Client: My target is a DsrE family protein from Pseudomonadota, and I have a 66-residue minibinder for it.

Target: MGTAKTLVVLGRHDHTEAMRVAAGLTIFGHAVRLILMGGPVADTPENAVQAESLELADVEPETTVPDQGLPYLDTAALAAALATAEAVISL

Starting binder: SASVEEVLERLESSPEEFRLIIEEFKENWERFGRLLKEGPDPAKVRIFERFLDGWDDTLEKYDKAS

Predicted complex (target, then binder):
């Protein structure tokens, strides 16, 4: 594995996949922020499994959707978060 | 301040780095998995296995998008 990186994972289209990838990249040794977009995360068994992975990896997801009980990012905060990243992974 | 559109446009300009991370993973996954299993934290093994179960699908979607 190469040098650890500062990464942002965006959940634009597939929240399940974004959560899974963020947890996995974190245990590889990267510094990962997960930012969920588009809408609330569906209440499904598969998403519950991936939420557990995030907890075990110590990843607290952030969101651009208001009033979800997660750290909220408006557009300016989203831009700032992306500017800190060495790579952004849009899923 | 940047607009959401400007922010998202930047994402399209950086797919190469994600590809490199995934390629490095593909070449090292057996060694990485063994190191995790030899380590003290079974939760990391579960996370690794969950990542593996979906990574072929992730690569396919990424290749189509890139």
């Amino acid at each position: 594995m190469g040098t650890a990186k500062t990464l942002v994972v965006l959940g634009r289209h597939d929240h399940t996949e974004a959560m899974r990838v963020a947890a996995g990249l974190t245990i590889f040794g990267h510094a990962v922020r997960l930012i969920l977009m588009g809408g609330p995360v569906a209440d499904t068994p598969e998403n519950a499994v991936q939420a557990e992975s995030l907890e075990l990896a110590d990843v607290e997801p952030e969101t651009t959707v208001p009033d979800q009980g997660l750290p909220y990012l408006d557009t300016a905060a989203l831009a700032a978060a992306l500017a800190t990243a060495e790579a952004v992974i849009s899923l | 301040s940047a607009s959401v559109e400007e922010v998202l446009e930047r994402l399209e300009s950086s797919p190469e780095e994600f590809r490199l991370i995934i390629e490095e993973f593909k070449e090292n996954w057996e060694r990485f998995g063994r190191l995790l299993k030899e380590g003290p934290d079974p939760a990391k093994v579960r996370i690794f296995e969950r990542f593996l179960d979906g990574w072929d699908d992730t690569l396919e979607k990424y290749d189509k998008a890139s």

What is the site like?

Consultant: It is largely hydrophobic, with charged edges. The binder's first helix lies against target Leu7, Leu78 and Ile89. Its second covers target Val21, Ile27 and Leu56 and forms salt bridges with target Glu17 and Glu52. Both reach target Phe28. Every structure and binding effect here is computed, not measured.

Client: Should I expect F25V, P40G and W55F to boost binding?

Consultant: Yes, a boost is predicted, and this mutant becomes the running best. The smaller binder Val25 still meets target Phe28, which binder Glu24 and Asn28 now reach too, perhaps because there is more room. Binder positions 40, in the loop, and 55 make no lasting target contact. No single swap can take the credit.

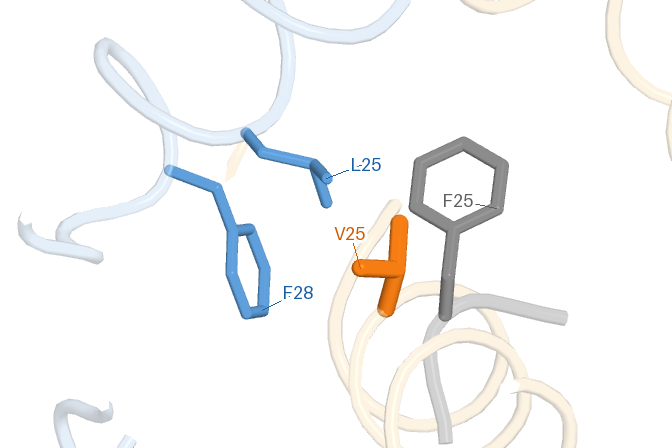
F25V beside target Leu25 and Phe28, with the old side chain gray, the new orange and the target blue. Only one of the repeated predictions is pictured each time, with dashes for its possible hydrogen bonds; the discussion ignores those that don't recur across predictions.

Client: Should I expect F18L, I21F and Y62Q to leave binding intact, or change it?

Consultant: Expect a change, much for the worse. Binder Phe18 and Ile21 rest against target strand residues Ile89 and Leu7, while binder Tyr62 only grazes the target. The mutant has no reliable placement. Exchanging aromatic and branched shapes may spoil the fit.

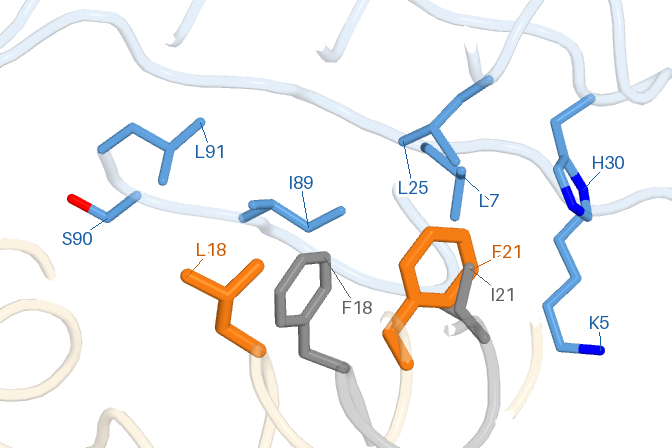
I21F and F18L near target Leu7, Leu25 and Ile89.

Client: Does P15V weaken the interaction?

Consultant: No, the modelled interaction tightens, so the swap stays. Neither residue at this first-helix position holds a target contact, but binder Ser3 gains target Thr75, and binder Arg10 gains target Leu82 and Val88. Removing proline may let the helix settle differently.

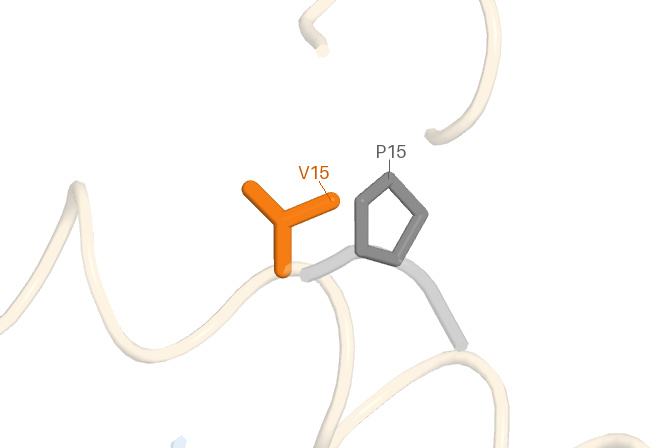
P15V, with no target residue close enough to draw.

Client: Is the R10Y, E24Y and F51Q mutant a stronger binder than the running best?

Consultant: No, it is predicted to be far weaker, with no dependable binding position. Binder Arg10 hydrogen-bonds to the backbone of target Leu82 and Ala85, binder Glu24 to target His30, and binder Phe51 covers target Val21 and Gly24. Disturbing any of these could be responsible.

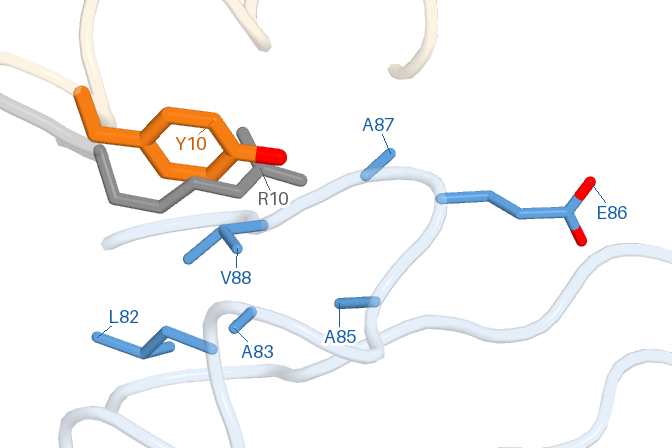
R10Y near target Leu82, Ala85 and Val88.

Client: Evaluate the effect of F48L on affinity.

Consultant: Predicted affinity decreases. In the second helix, leucine still touches target Phe28, although binder Phe32 loses target Met1. The aromatic ring may fill this space better in the present design.

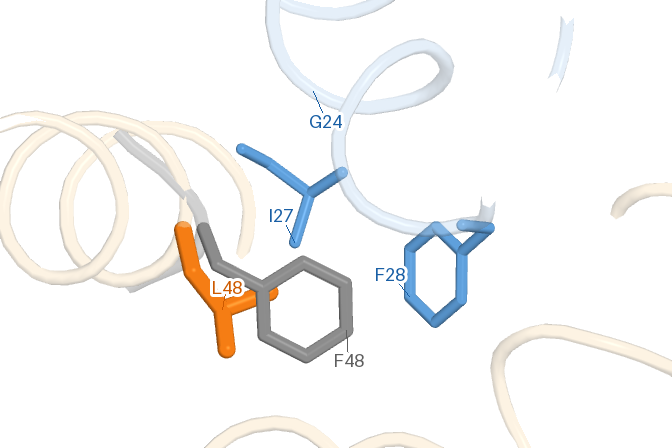
F48L beside target Gly24, Ile27 and Phe28.

Client: Should I expect E24Q to boost binding?

Consultant: No, expect essentially no change, so glutamate stays. Binder Glu24 leans on target Phe28 and hydrogen-bonds to target His30, whereas glutamine only brushes them. Those contacts seem to contribute little here.

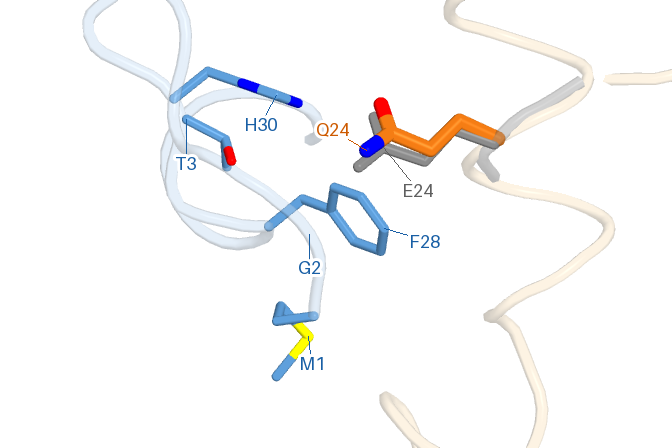
E24Q near target Gly2, Phe28 and His30.

Client: Should I expect V7I, E17D and F32I to leave binding intact, or change it?

Consultant: Expect a change for the better, and all three are carried forward. Binder Ile7 keeps target Leu78, Ala79 and Leu82, possibly filling that hydrophobic patch more fully. Binder Asp17 keeps the hydrogen bond to target Val88's backbone, and binder Ile32 retains target Phe28 but loses target Ile27. Their separate contributions are unknown.

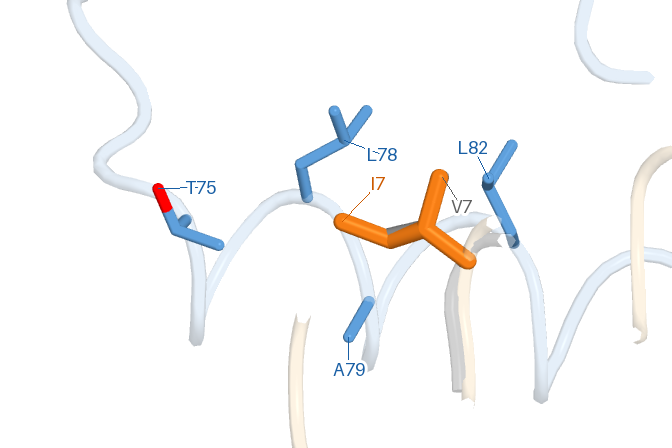
V7I beside target Leu78, Ala79 and Leu82.

Client: Do R10S, V25L and D57E weaken the interaction?

Consultant: Yes, the prediction is much weaker. Serine loses binder Arg10's backbone hydrogen bonds and its contacts with target Leu82 and Val88. Binder Leu25 still meets target Phe28, and binder Asp57 has little contact to lose, so losing arginine's reach is the likeliest cause.

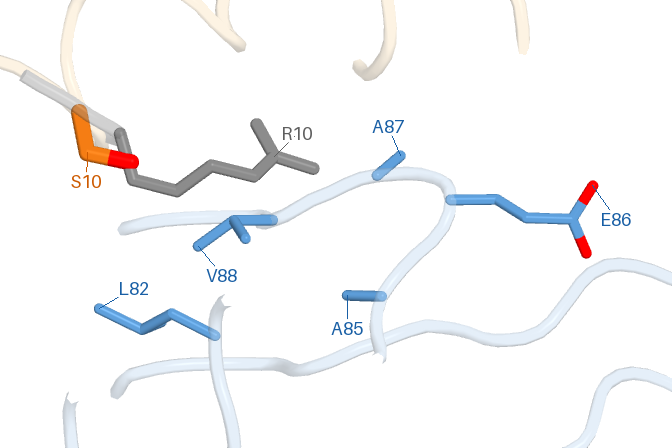
R10S near target Leu82, Ala85 and Val88.

Client: Is the F51N mutant a stronger binder than the running best?

Consultant: No, it is computed to be far weaker. Binder Phe51 lies across target Val21, Gly24 and Phe28, while asparagine instead hydrogen-bonds to target Arg20. Glycine leaves room for a broad ring, and new polar bonds apparently cannot replace that hydrophobic cover.

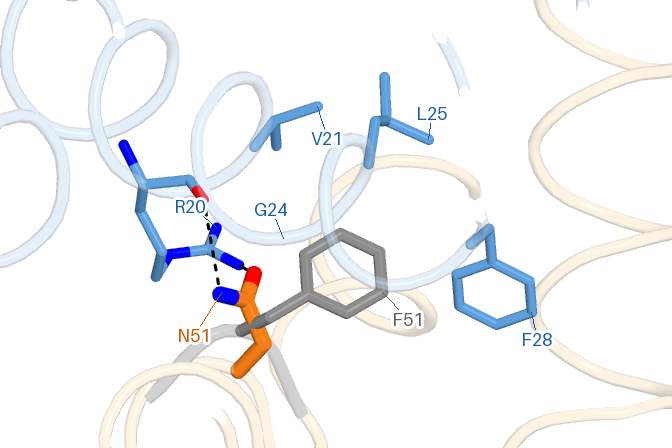
F51N near target Arg20, Val21, Gly24 and Phe28.

Client: Evaluate the effect of E24F, I47D and R50Q on affinity.

Consultant: Predicted affinity falls sharply, and the mutant's placement is uncertain. Binder Ile47 nestles among target Ala23, Ile27 and Leu56, where burying a charge is probably costly. Glutamine also cannot reproduce binder Arg50's salt bridge to target Glu52, nor phenylalanine the hydrogen bond to target His30.

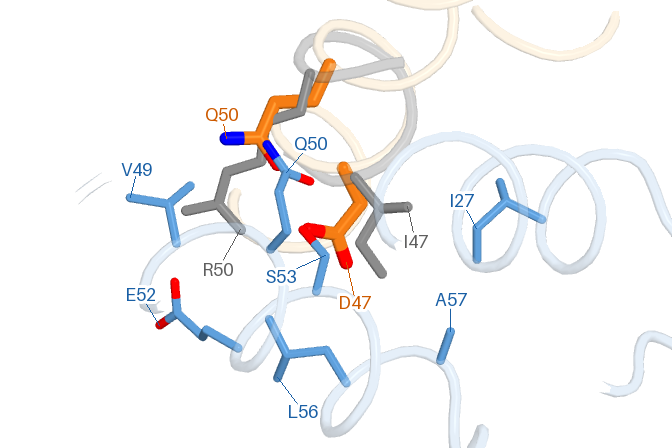
I47D and R50Q, overlaid on the earlier design's pose, near target Ile27, Glu52 and Leu56.

Client: Should I expect F48L to boost binding in the current running best?

Consultant: No, expect about the same binding, so phenylalanine stays. Either residue touches target Ile27 and Phe28. Binder Asn28 and Trp29 gain contact with target Phe28, which may compensate for the missing ring. The swap's earlier cost seems to depend on its surroundings.

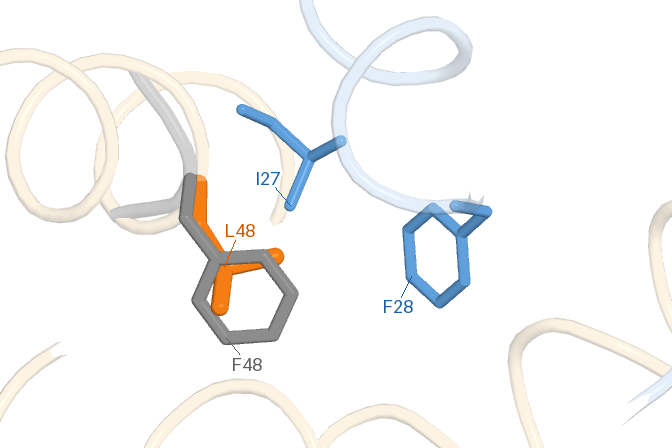
F48L beside target Ile27 and Phe28.

Client: Should I expect L11V, V25L and F51I to leave binding intact, or change it?

Consultant: Expect a large change for the worse, with no trustworthy bound arrangement. Binder Leu11 only skims the target, whereas binder Val25 and Phe51 both meet target Phe28. Isoleucine may be a poor substitute for the flat ring, though the other swaps could contribute.

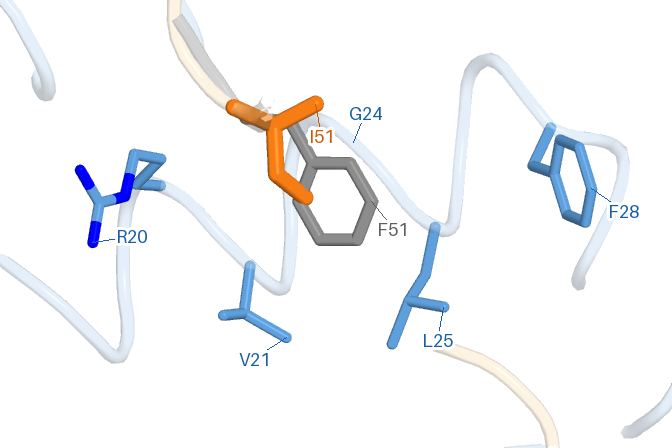
F51I near target Val21, Gly24 and Phe28.

Client: Do L11W, D17V and I21W weaken the interaction?

Consultant: Yes, the modelled interaction weakens greatly, and the binder cannot be placed reliably. Binder Ile21 fits against target Leu7, Leu25 and Ile89, where tryptophan may be too bulky. Valine's side chain cannot hydrogen-bond to target Val88, and binder Trp11 adds further bulk.

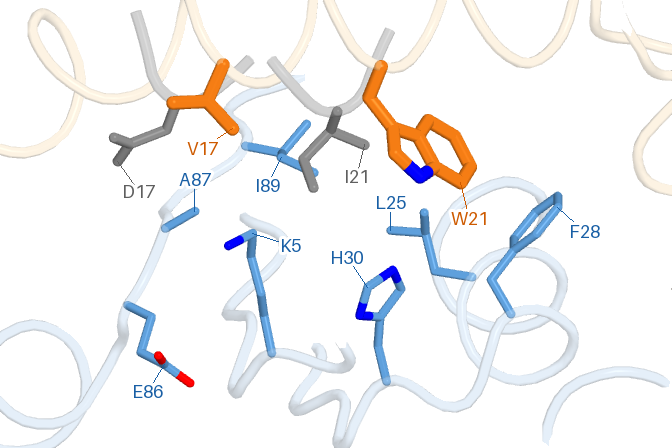
I21W and D17V near target Leu25, Ala87 and Ile89.

Client: Is the I21Q, K44V and G54Y mutant a stronger binder than the running best?

Consultant: No, it is predicted to be much weaker, and its position is unresolved. Glutamine brings a polar group into binder Ile21's hydrophobic seat. Valine may lose binder Lys44's reach to target Ile27, and tyrosine may crowd target Arg20.

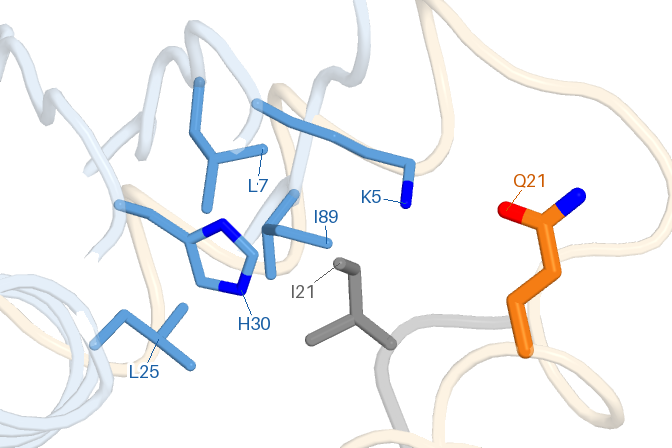
I21Q, overlaid on the earlier design's pose, near target Leu7, Leu25 and Ile89.

Client: Evaluate the effect of S3P, D57R and K61R on affinity.

Consultant: Predicted affinity increases, making this the running best. Binder Pro3, at the helix start where proline is tolerated, touches target Ala76 as well as Thr75. Binder Arg61 trades lysine's salt bridge with target Asp14 for one with target Glu17, and meets target Leu91. These gains may outweigh having binder Arg57 near the like-charged target Arg20.

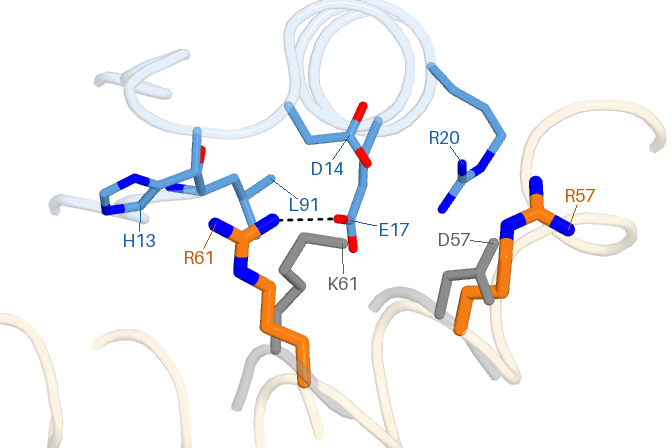
K61R and D57R near target Asp14, Glu17, Arg20 and Leu91.

Client: Should I expect L11V, E24Q and W29A to boost binding?

Consultant: No, expect a steep decline. Binder Val11 gains target Val88 and Ser90, but binder Gln24 loses target His30, and alanine removes binder Trp29's light touch on target Phe28. Binder Arg61 also loses target Glu17 and Leu91. Since E24Q alone is neutral in an earlier design, the other swaps or the combination look responsible.

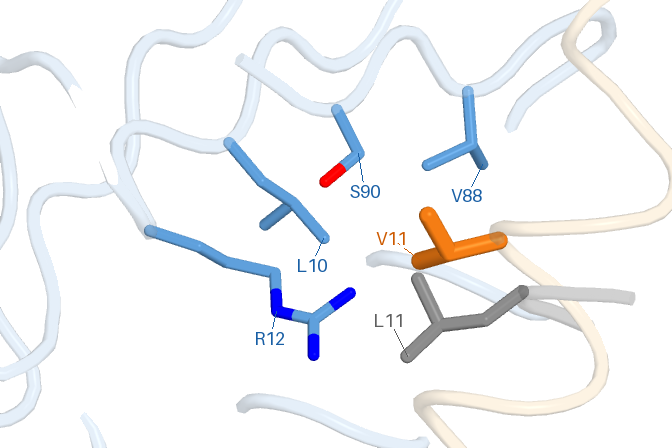
L11V near target Leu10, Val88 and Ser90.

Client: Should I expect Y62I to leave binding intact, or change it?

Consultant: Expect a change for the worse. Neither residue, near the second helix's end, keeps a target contact. Binder Glu24 shifts from target His30 to Gly2, and binder Phe48 loses target Ile27, but the contacts offer no clear explanation.

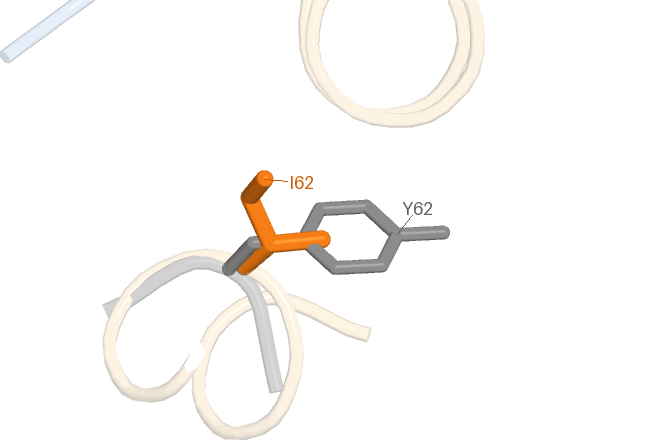
Y62I, with no target residue close enough to draw.

Client: Which design is best overall?

Consultant: The one carrying S3P, V7I, P15V, E17D, F25V, F32I, P40G, W55F, D57R and K61R. It is predicted to bind far better than the start, with a confidently modelled interface.

Final binder: SAPVEEILERLESSVEDFRLIIEEVKENWERIGRLLKEGGDPAKVRIFERFLDGFDRTLERYDKAS

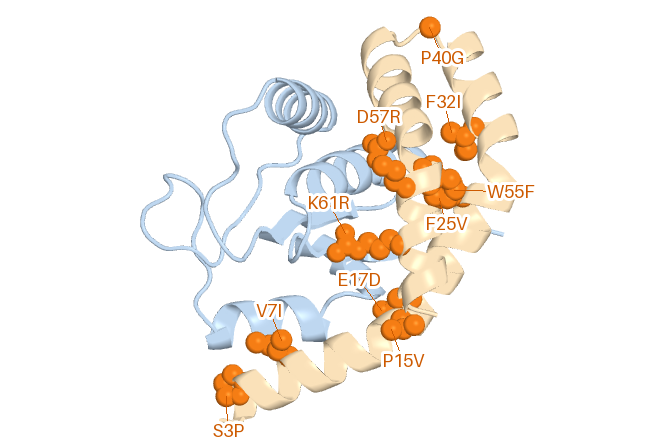
The final complex, with the target pale blue, the binder pale orange and changed side chains as orange spheres.

Client: What does this target want from a binder?

Consultant: The predictions favor a closely fitted hydrophobic center. The clearest case is an aromatic ring at binder position 51, over target Val21, Gly24 and Phe28. Combined swaps also point to branched hydrophobic side chains at binder positions 7, 21 and 47. Phenylalanine is the safer choice at binder position 48, valine beats proline at 15, and tyrosine beats isoleucine at 62.

At the edges, they favor long, positive side chains: binder Arg10 for the backbone of target Leu82 and Ala85, binder Arg50 for target Glu52, and binder Arg61 for target Glu17. They disfavor polar residues at binder positions 21, 47 and 51, bulky aromatics at 21, and replacing binder Arg10, although among these warnings only position 51 is isolated by a single swap.